# Nanobody recognition of the Bacillus pumilus protein BPUM_0734

A surface that mixes hydrocarbon with charge poses a double problem: a binder must cover the nonpolar groups while leaving the charged ones either hydrated or paired. The largely helical site on UPF0435 protein BPUM_0734, from Bacillus pumilus, was such a surface, with methionine, leucine and phenylalanine lying among acidic residues and lysines.

Target sequence: MSEQKAAEVNQLIEDISQKLNMLNIGVIKAEDFSPDKYEDIEFLHQMVMKKSSFSPSEMQAIASELKNLRK

Starting nanobody sequence: AVQLQASGGGFVQPGGSLRLSCAASGFTSDIFGMGWFRQAPGKEREFVSYIRWFDGKTYYADSVKGRFTISRDNSKNTVYLQMNSLRAEDTATYYCAKSGKILFNNSPSSYGYWGQGTQVTVSS

Co-folded model of the target and the binder:
Amino acid sequence: MSEQKAAEVNQLIEDISQKLNMLNIGVIKAEDFSPDKYEDIEFLHQMVMKKSSFSPSEMQAIASELKNLRK
Amino acid sequence: AVQLQASGGGFVQPGGSLRLSCAASGFTSDIFGMGWFRQAPGKEREFVSYIRWFDGKTYYADSVKGRFTISRDNSKNTVYLQMNSLRAEDTATYYCAKSGKILFNNSPSSYGYWGQGTQVTVSS
Repeated sequence: MSEQKAAEVNQLIEDISQKLNMLNIGVIKAEDFSPDKYEDIEFLHQMVMKKSSFSPSEMQAIASELKNLRK
Repeated sequence: AVQLQASGGGFVQPGGSLRLSCAASGFTSDIFGMGWFRQAPGKEREFVSYIRWFDGKTYYADSVKGRFTISRDNSKNTVYLQMNSLRAEDTATYYCAKSGKILFNNSPSSYGYWGQGTQVTVSS
């Protein structure tokens, strides 16, 4: 169960990182995130994948949310 | 710059209804949410309701669930709070706020922009 959720979280984080071309995302790993935060991570993923572009302030806000979601 | 203007407060009898509005200007992003807070004299500002702007998901304090409804009009950059079945304990100054975060948070410290309050008084 927890390995499945970790794998799902890892995929969501990888997708976000790839689309946003976030440098240093390699220091952010699925093990850094709790499966208990899956719904928040899923929403961030859906939002990121739907938008075509992000302002600097939006990018900063996304990075901040990811930092706050880490264990 | 974001500016928020709350209106619609007033005096109402218990069981009555009011509709608050909060017009936002300078709102250039669709990923931040907006919320309502309230503060009675001698009390801390407390969370009332929040709407996530990107998809419209709503959150409510337990004390107002089933009685209050938050909604929005994207074309007017306006958020609303429909308050029904009002009680004396709902008496407070109501504030709208814009979140500085993408994810829901019920703490006033997570909100970077605040409107001027509008008074709601519920009394017979």

All structures and binding changes were computed rather than measured, and reflect how favorably a predictive model judged each mutant's interface. Residues are numbered sequentially along each chain, without an antibody numbering scheme.

In the starting model, the binder's CDR1 lay against target M47, K51, E58 and A61, and its CDR2 gathered around target F43. From CDR3, I102 and L103 reached a nonpolar patch around target L44, while their backbone hydrogen-bonded to target E65. A script chose the edits and applied each set to the best design so far.

1. I102V with L103R gave a large predicted loss, and the starting design was retained. These CDR3 residues had covered target F43, L44, M47, I62 and L69, but the mutant could not be placed reliably. Shortening one side chain and charging the other probably suited this nonpolar patch poorly, although their effects were not separated.

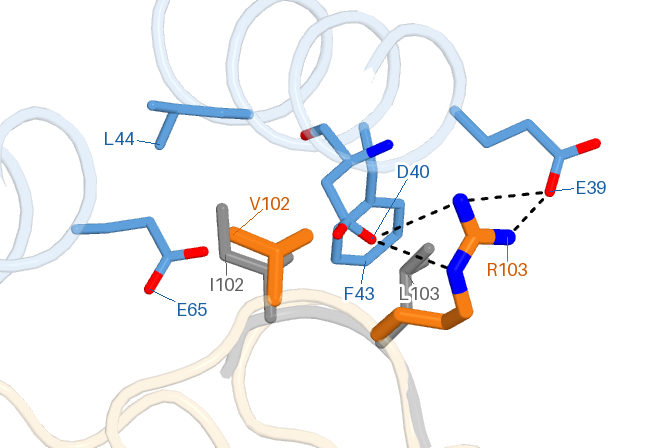
I102V and L103R near target F43, L44 and E65, with the old binder overlaid on the new pose (old side chains gray, new ones orange, target residues blue). Dashes in these pictures mark polar contacts in a single prediction; only those that persist from model to model count as bonds in the text.

2. With S29T, I31H and I102M, predicted affinity was much lower. In CDR1, S29 had hydrogen-bonded to target E58, and I31 had rested against target M47, K51 and E58. No dependable complex emerged. A polar ring at 31 or a more flexible chain at 102 could have disturbed the packing.

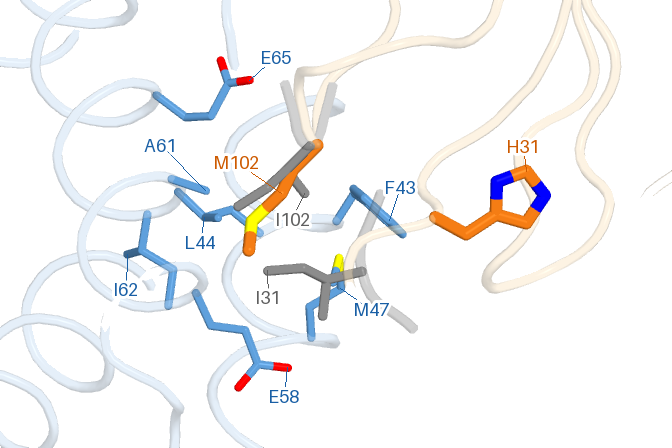
I102M and I31H with target M47, E58, I62 and E65.

3. The combination of D30H, R52H and I102L produced a large predicted loss. It removed the CDR1 carboxylate that paired with target K51, replaced the CDR2 arginine lying on target F43, and moved the branch point of binder residue 102. The new binding geometry was too uncertain to show which change mattered.

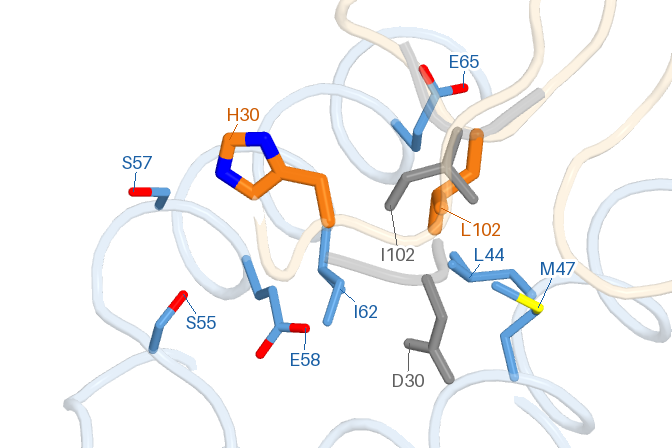
I102L and D30H with target L44, M47, E58 and I62.

4. I31K and R52F lowered predicted affinity sharply. Binder I31 had touched target M47 and K51, and binder R52 target F43, but the mutant's contacts could not be assigned. Lysine would have brought positive charge close to target K51, a plausible penalty, though the loss of arginine may also have contributed.

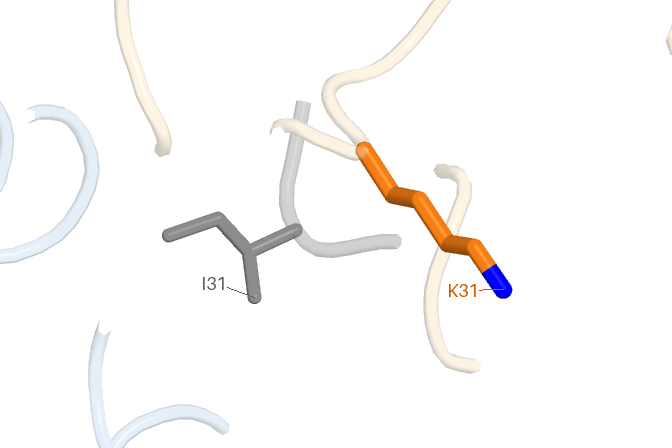
I31K, with the old binder overlaid on the new pose and no target residue near enough to draw.

5. I102F alone gave a slight predicted gain and became the best design so far. The ring kept isoleucine's contacts with target M47, A61 and I62, and the backbone bond to E65 survived, but packing shifted from target L44 and E65 toward E58. CDR1 also adjusted: S29 left target E58, D30 traded target K51 for hydrogen bonds to target S55 and S57, and F32 met that same S57. The patch apparently had room for a larger nonpolar group.

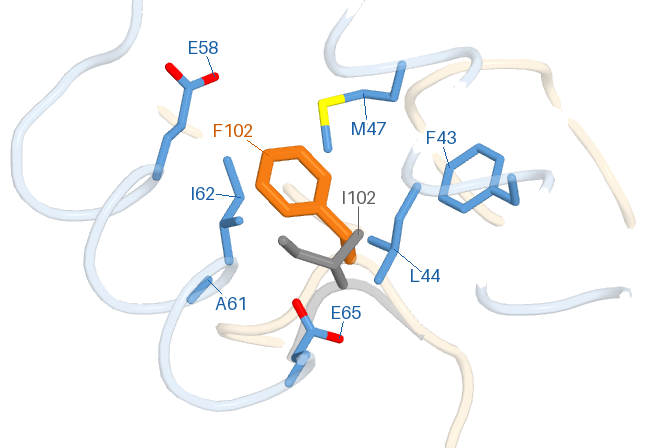
I102F among target M47, E58, A61, I62 and E65.

6. Predicted affinity was higher after K101R and F102I, and both were carried forward. In CDR3, lysine had only rested against target E65, whereas arginine also formed a salt bridge with it. Isoleucine regained target L44, and the original CDR1 contacts returned. Since this mutant differed from the start only by K101R, arginine accounted for the advantage over that design, probably because its broad guanidinium group met the carboxylate more readily.

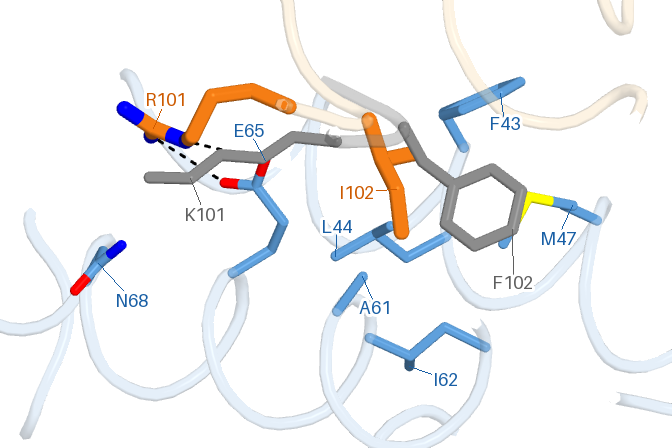
F102I and K101R with target L44, M47, E65 and N68.

7. R52M, I102R and L103H together brought a large predicted loss. The old side chains had covered target F43, L44, M47 and I62, and their replacements yielded no trustworthy arrangement. The cost of burying charged and polar CDR3 groups on that surface was a likely cause, with the CDR2 edit's share unknown.

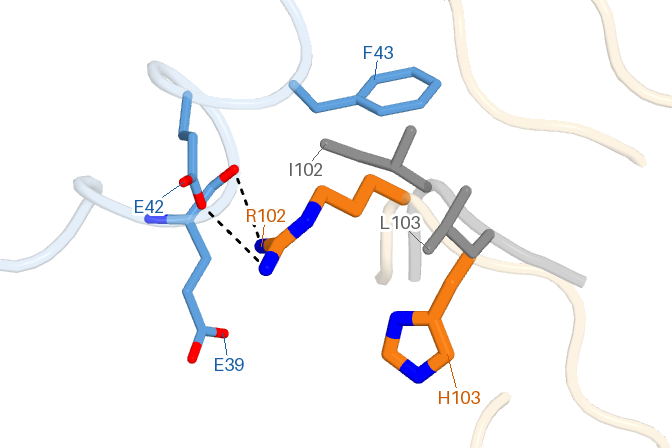
I102R and L103H near target E39, E42 and F43, with the old binder overlaid on the new pose.

8. For F32L, N106D and S110D, predicted affinity was slightly higher, and all three were kept. Binder F32 had packed against target A61, which leucine only grazed. Neighboring I31 gained target F54 and I62, while the binder's own F54 lost target K51. A smaller residue 32 may have let CDR1 settle differently, but the new CDR3 aspartates could have contributed despite making no lasting target contact.

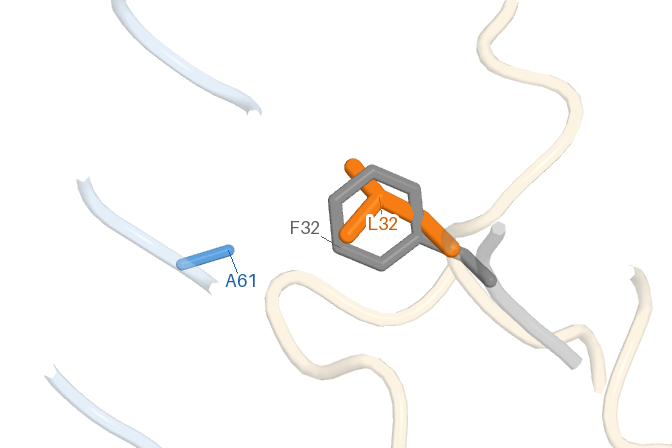
F32L beside target A61.

9. T58A, R101K and D110S led to a large predicted loss. Lysine gave up the salt bridge and merely brushed target S64, E65 and N68. Binder S29 lost target E58, and binder D30 moved from target K51 toward S55 and S57. Binder positions 58 and 110 had no stable contact before or after, so losing arginine was the most direct explanation, though it was not isolated here.

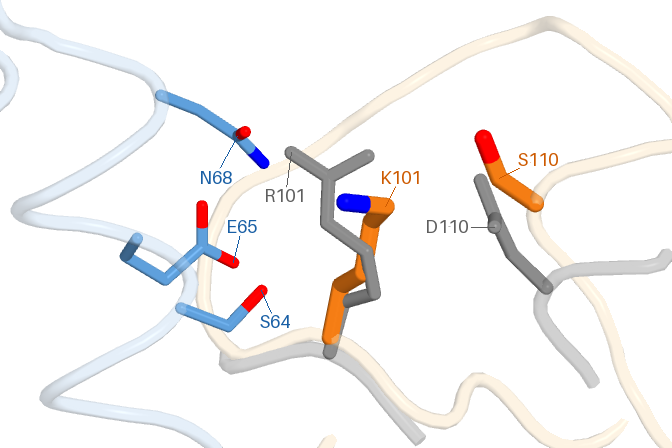
R101K and D110S with target S64, E65 and N68.

10. The mutant carrying L32P, T58A and N105S had lower predicted affinity. Proline lost leucine's light touch on target A61, and the links from binder S29 to target E58 and from binder D30 to target K51 disappeared. The other edited positions still made no persistent contact. Proline's constrained backbone may have reshaped CDR1.

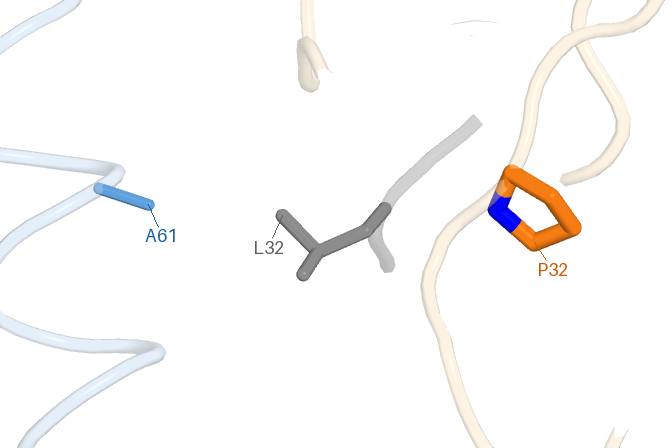
L32P with target A61.

11. Pairing S29D with R101S resulted in a predicted loss. Aspartate still lay against target E58, but without serine's hydrogen bond, and the short S101 scarcely reached target E65. Binder I31 also lost target F54 and I62. Each edit deprived a glutamate of a polar partner, so either could have been costly.

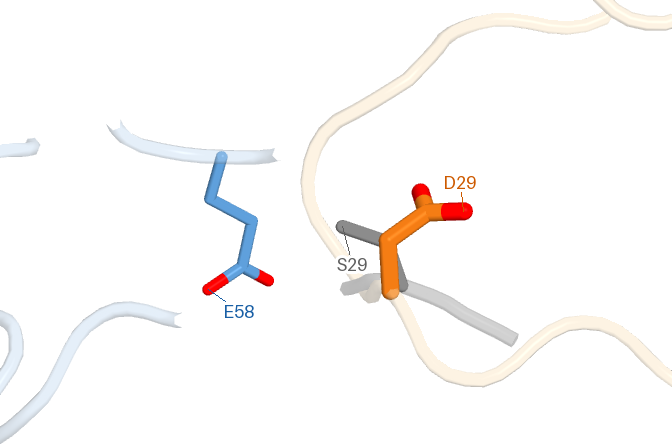
S29D beside target E58.

12. After R52V, F54I and L103R, predicted affinity was far lower. All three original binder residues had touched target F43, with binder F54 also reaching target M47 and K50. The mutant's placement was unresolved. Smaller CDR2 side chains and a charge at 103 presumably made a poor enclosure for the target's aromatic ring.

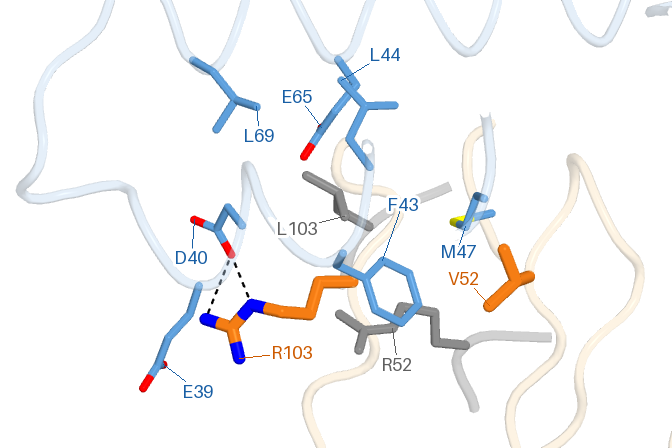
L103R and R52V with target D40, F43, L44 and L69.

13. S29Y and D30Y caused a large predicted loss. Binder Y29 hydrogen-bonded to target S57 instead of E58, and Y30 found no steady partner to replace target K51. Binder I31 lost target F54 and I62, and binder I102 lost target L44. The adjacent bulky rings thus appeared to disturb nonpolar packing beyond their own positions.

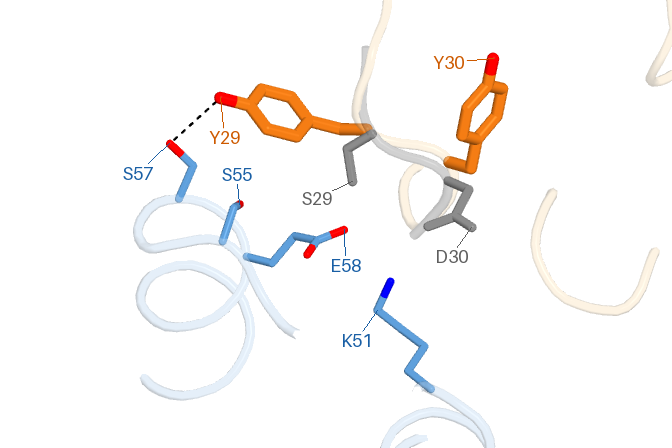
S29Y and D30Y with target K51, S55, S57 and E58.

14. With S29H, L32V and L103Y, the predicted loss was large. Tyrosine hydrogen-bonded to the backbone of target D40 but lacked leucine's contact with target L44 and its backbone bond to E65. In CDR1, H29 only skimmed target E58, V32 left target A61, and D30 lost its salt bridge. The new hydrogen bond seemingly could not repay the disruption in both loops.

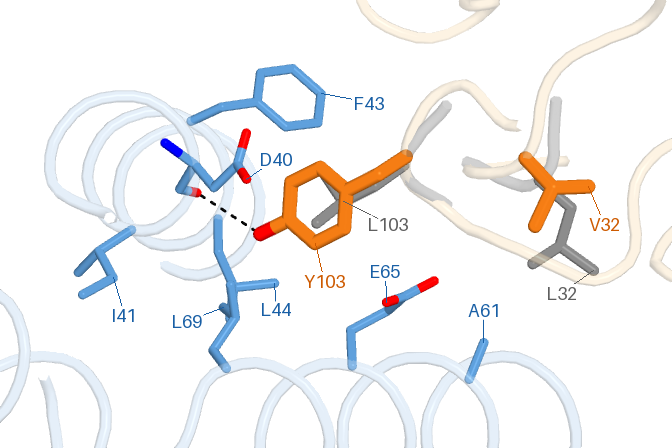
L103Y and L32V with target D40, F43, L44, A61 and E65.

15. R101N, I102N and L103H left predicted affinity much lower. This CDR3 segment had supplied both the salt bridge to target E65 and the cover for target L44, I62 and L69. No reliable complex was obtained, and the polar replacements were probably ill suited to either role.

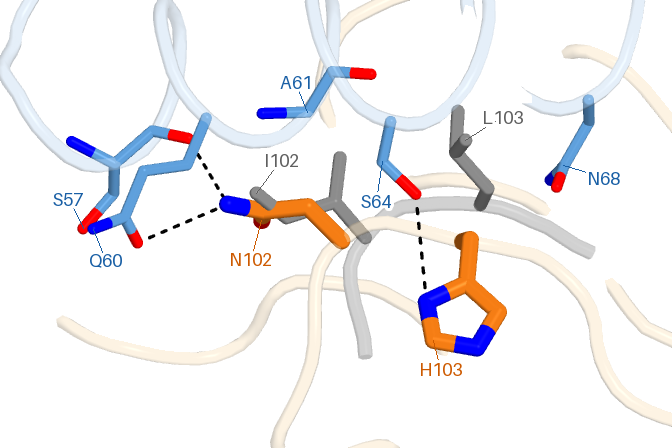
I102N and L103H near target S57, Q60, A61 and S64, with the old binder overlaid on the new pose.

16. Introducing D30Y, R52F and R101Y gave a large predicted loss. Aromatic rings replaced the charged partners of target K51 and E65, along with the arginine on target F43. Forfeiting both salt bridges was a reasonable explanation, but the mutant's orientation was too doubtful to confirm it.

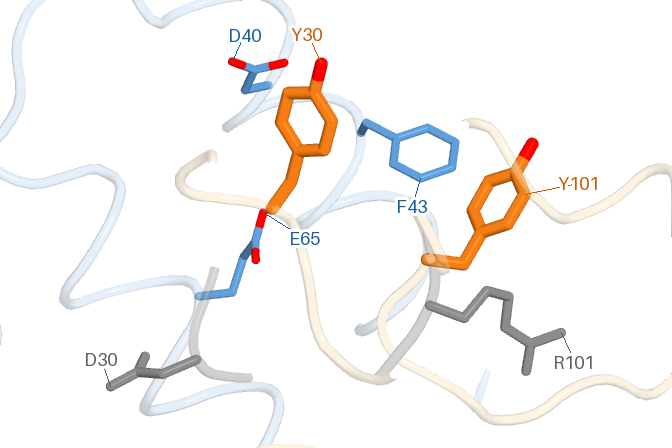
D30Y and R101Y with target D40, F43 and E65, the old binder overlaid on the new pose.

17. For D30K with R52V, predicted affinity was far lower. Lysine formed a salt bridge with target E58 but sat near the like charge of target K51, reversing aspartate's situation. Binder S29 lost target E58 and binder I31 lost target M47, while V52 still touched target F43. The new ion pair may have displaced more useful contacts, or valine may have been an inadequate substitute for arginine.

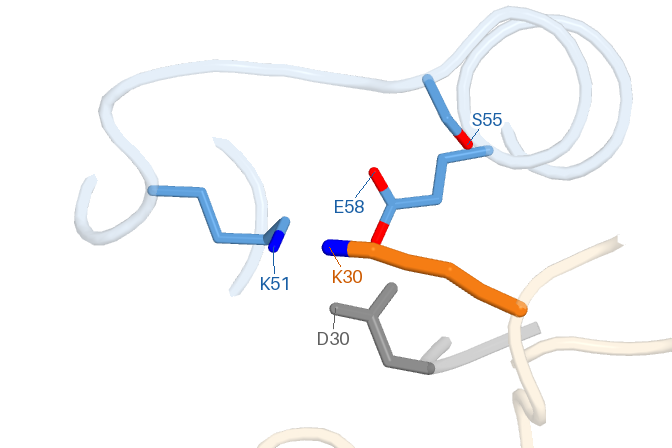
D30K near target K51, S55 and E58, with the old binder overlaid on the new pose.

18. T58A, G100K and P108E delivered a predicted gain and were adopted. In CDR3, K100 grazed target A61 as glycine had, and binder positions 58 (CDR2) and 108 (CDR3) had no steady contact before or after. The contacts did not explain the gain. T58A had also appeared in two losing mutants, so its own effect remained unknown.

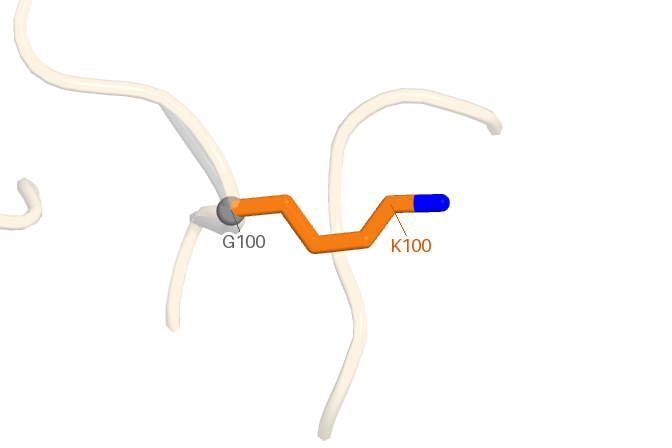
G100K, with no target residue near enough to draw.

This last mutant was the best design overall, with a confidently modelled interface and much higher predicted affinity than the start. It carried F32L, T58A, G100K, K101R, N106D, P108E and S110D.

Final sequence: AVQLQASGGGFVQPGGSLRLSCAASGFTSDILGMGWFRQAPGKEREFVSYIRWFDGKAYYADSVKGRFTISRDNSKNTVYLQMNSLRAEDTATYYCAKSKRILFNDSESDYGYWGQGTQVTVSS

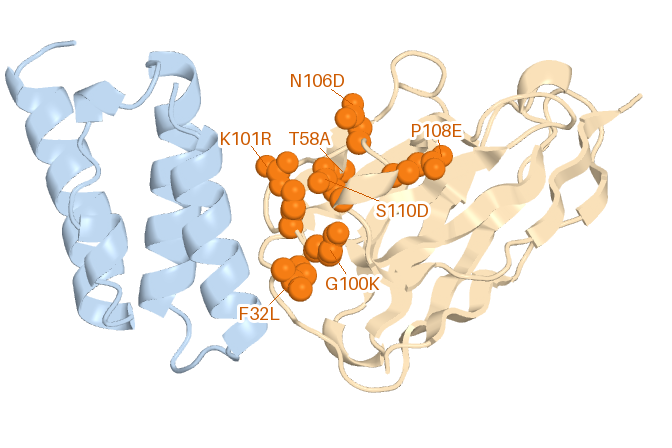
The whole final complex, with the target pale blue, the binder pale orange and side chains that differ from the start as orange spheres.

The predictions favored a nonpolar center bordered by matched polar groups. In CDR3, this meant arginine at 101 to pair with target E65, followed by isoleucine and leucine to cover target L44, M47, I62 and L69 while their backbone bonded to E65. Phenylalanine was also accommodated at 102. In CDR1, the favored arrangement had a small hydrogen-bond donor at 29 for target E58, an acid at 30 for target K51, and isoleucine at 31 against target M47 and I62. In CDR2, R52, F54 and D55 stayed around target F43, although none was tested alone.

The predictions disfavored mutants with charged or polar side chains at binder positions 31, 102 and 103, bulky rings at 29 and 30, proline at 32, or a replacement for arginine at 52 or 101. These warnings all came from combined edits, so they applied more firmly to the overall chemical pattern than to any single substitution.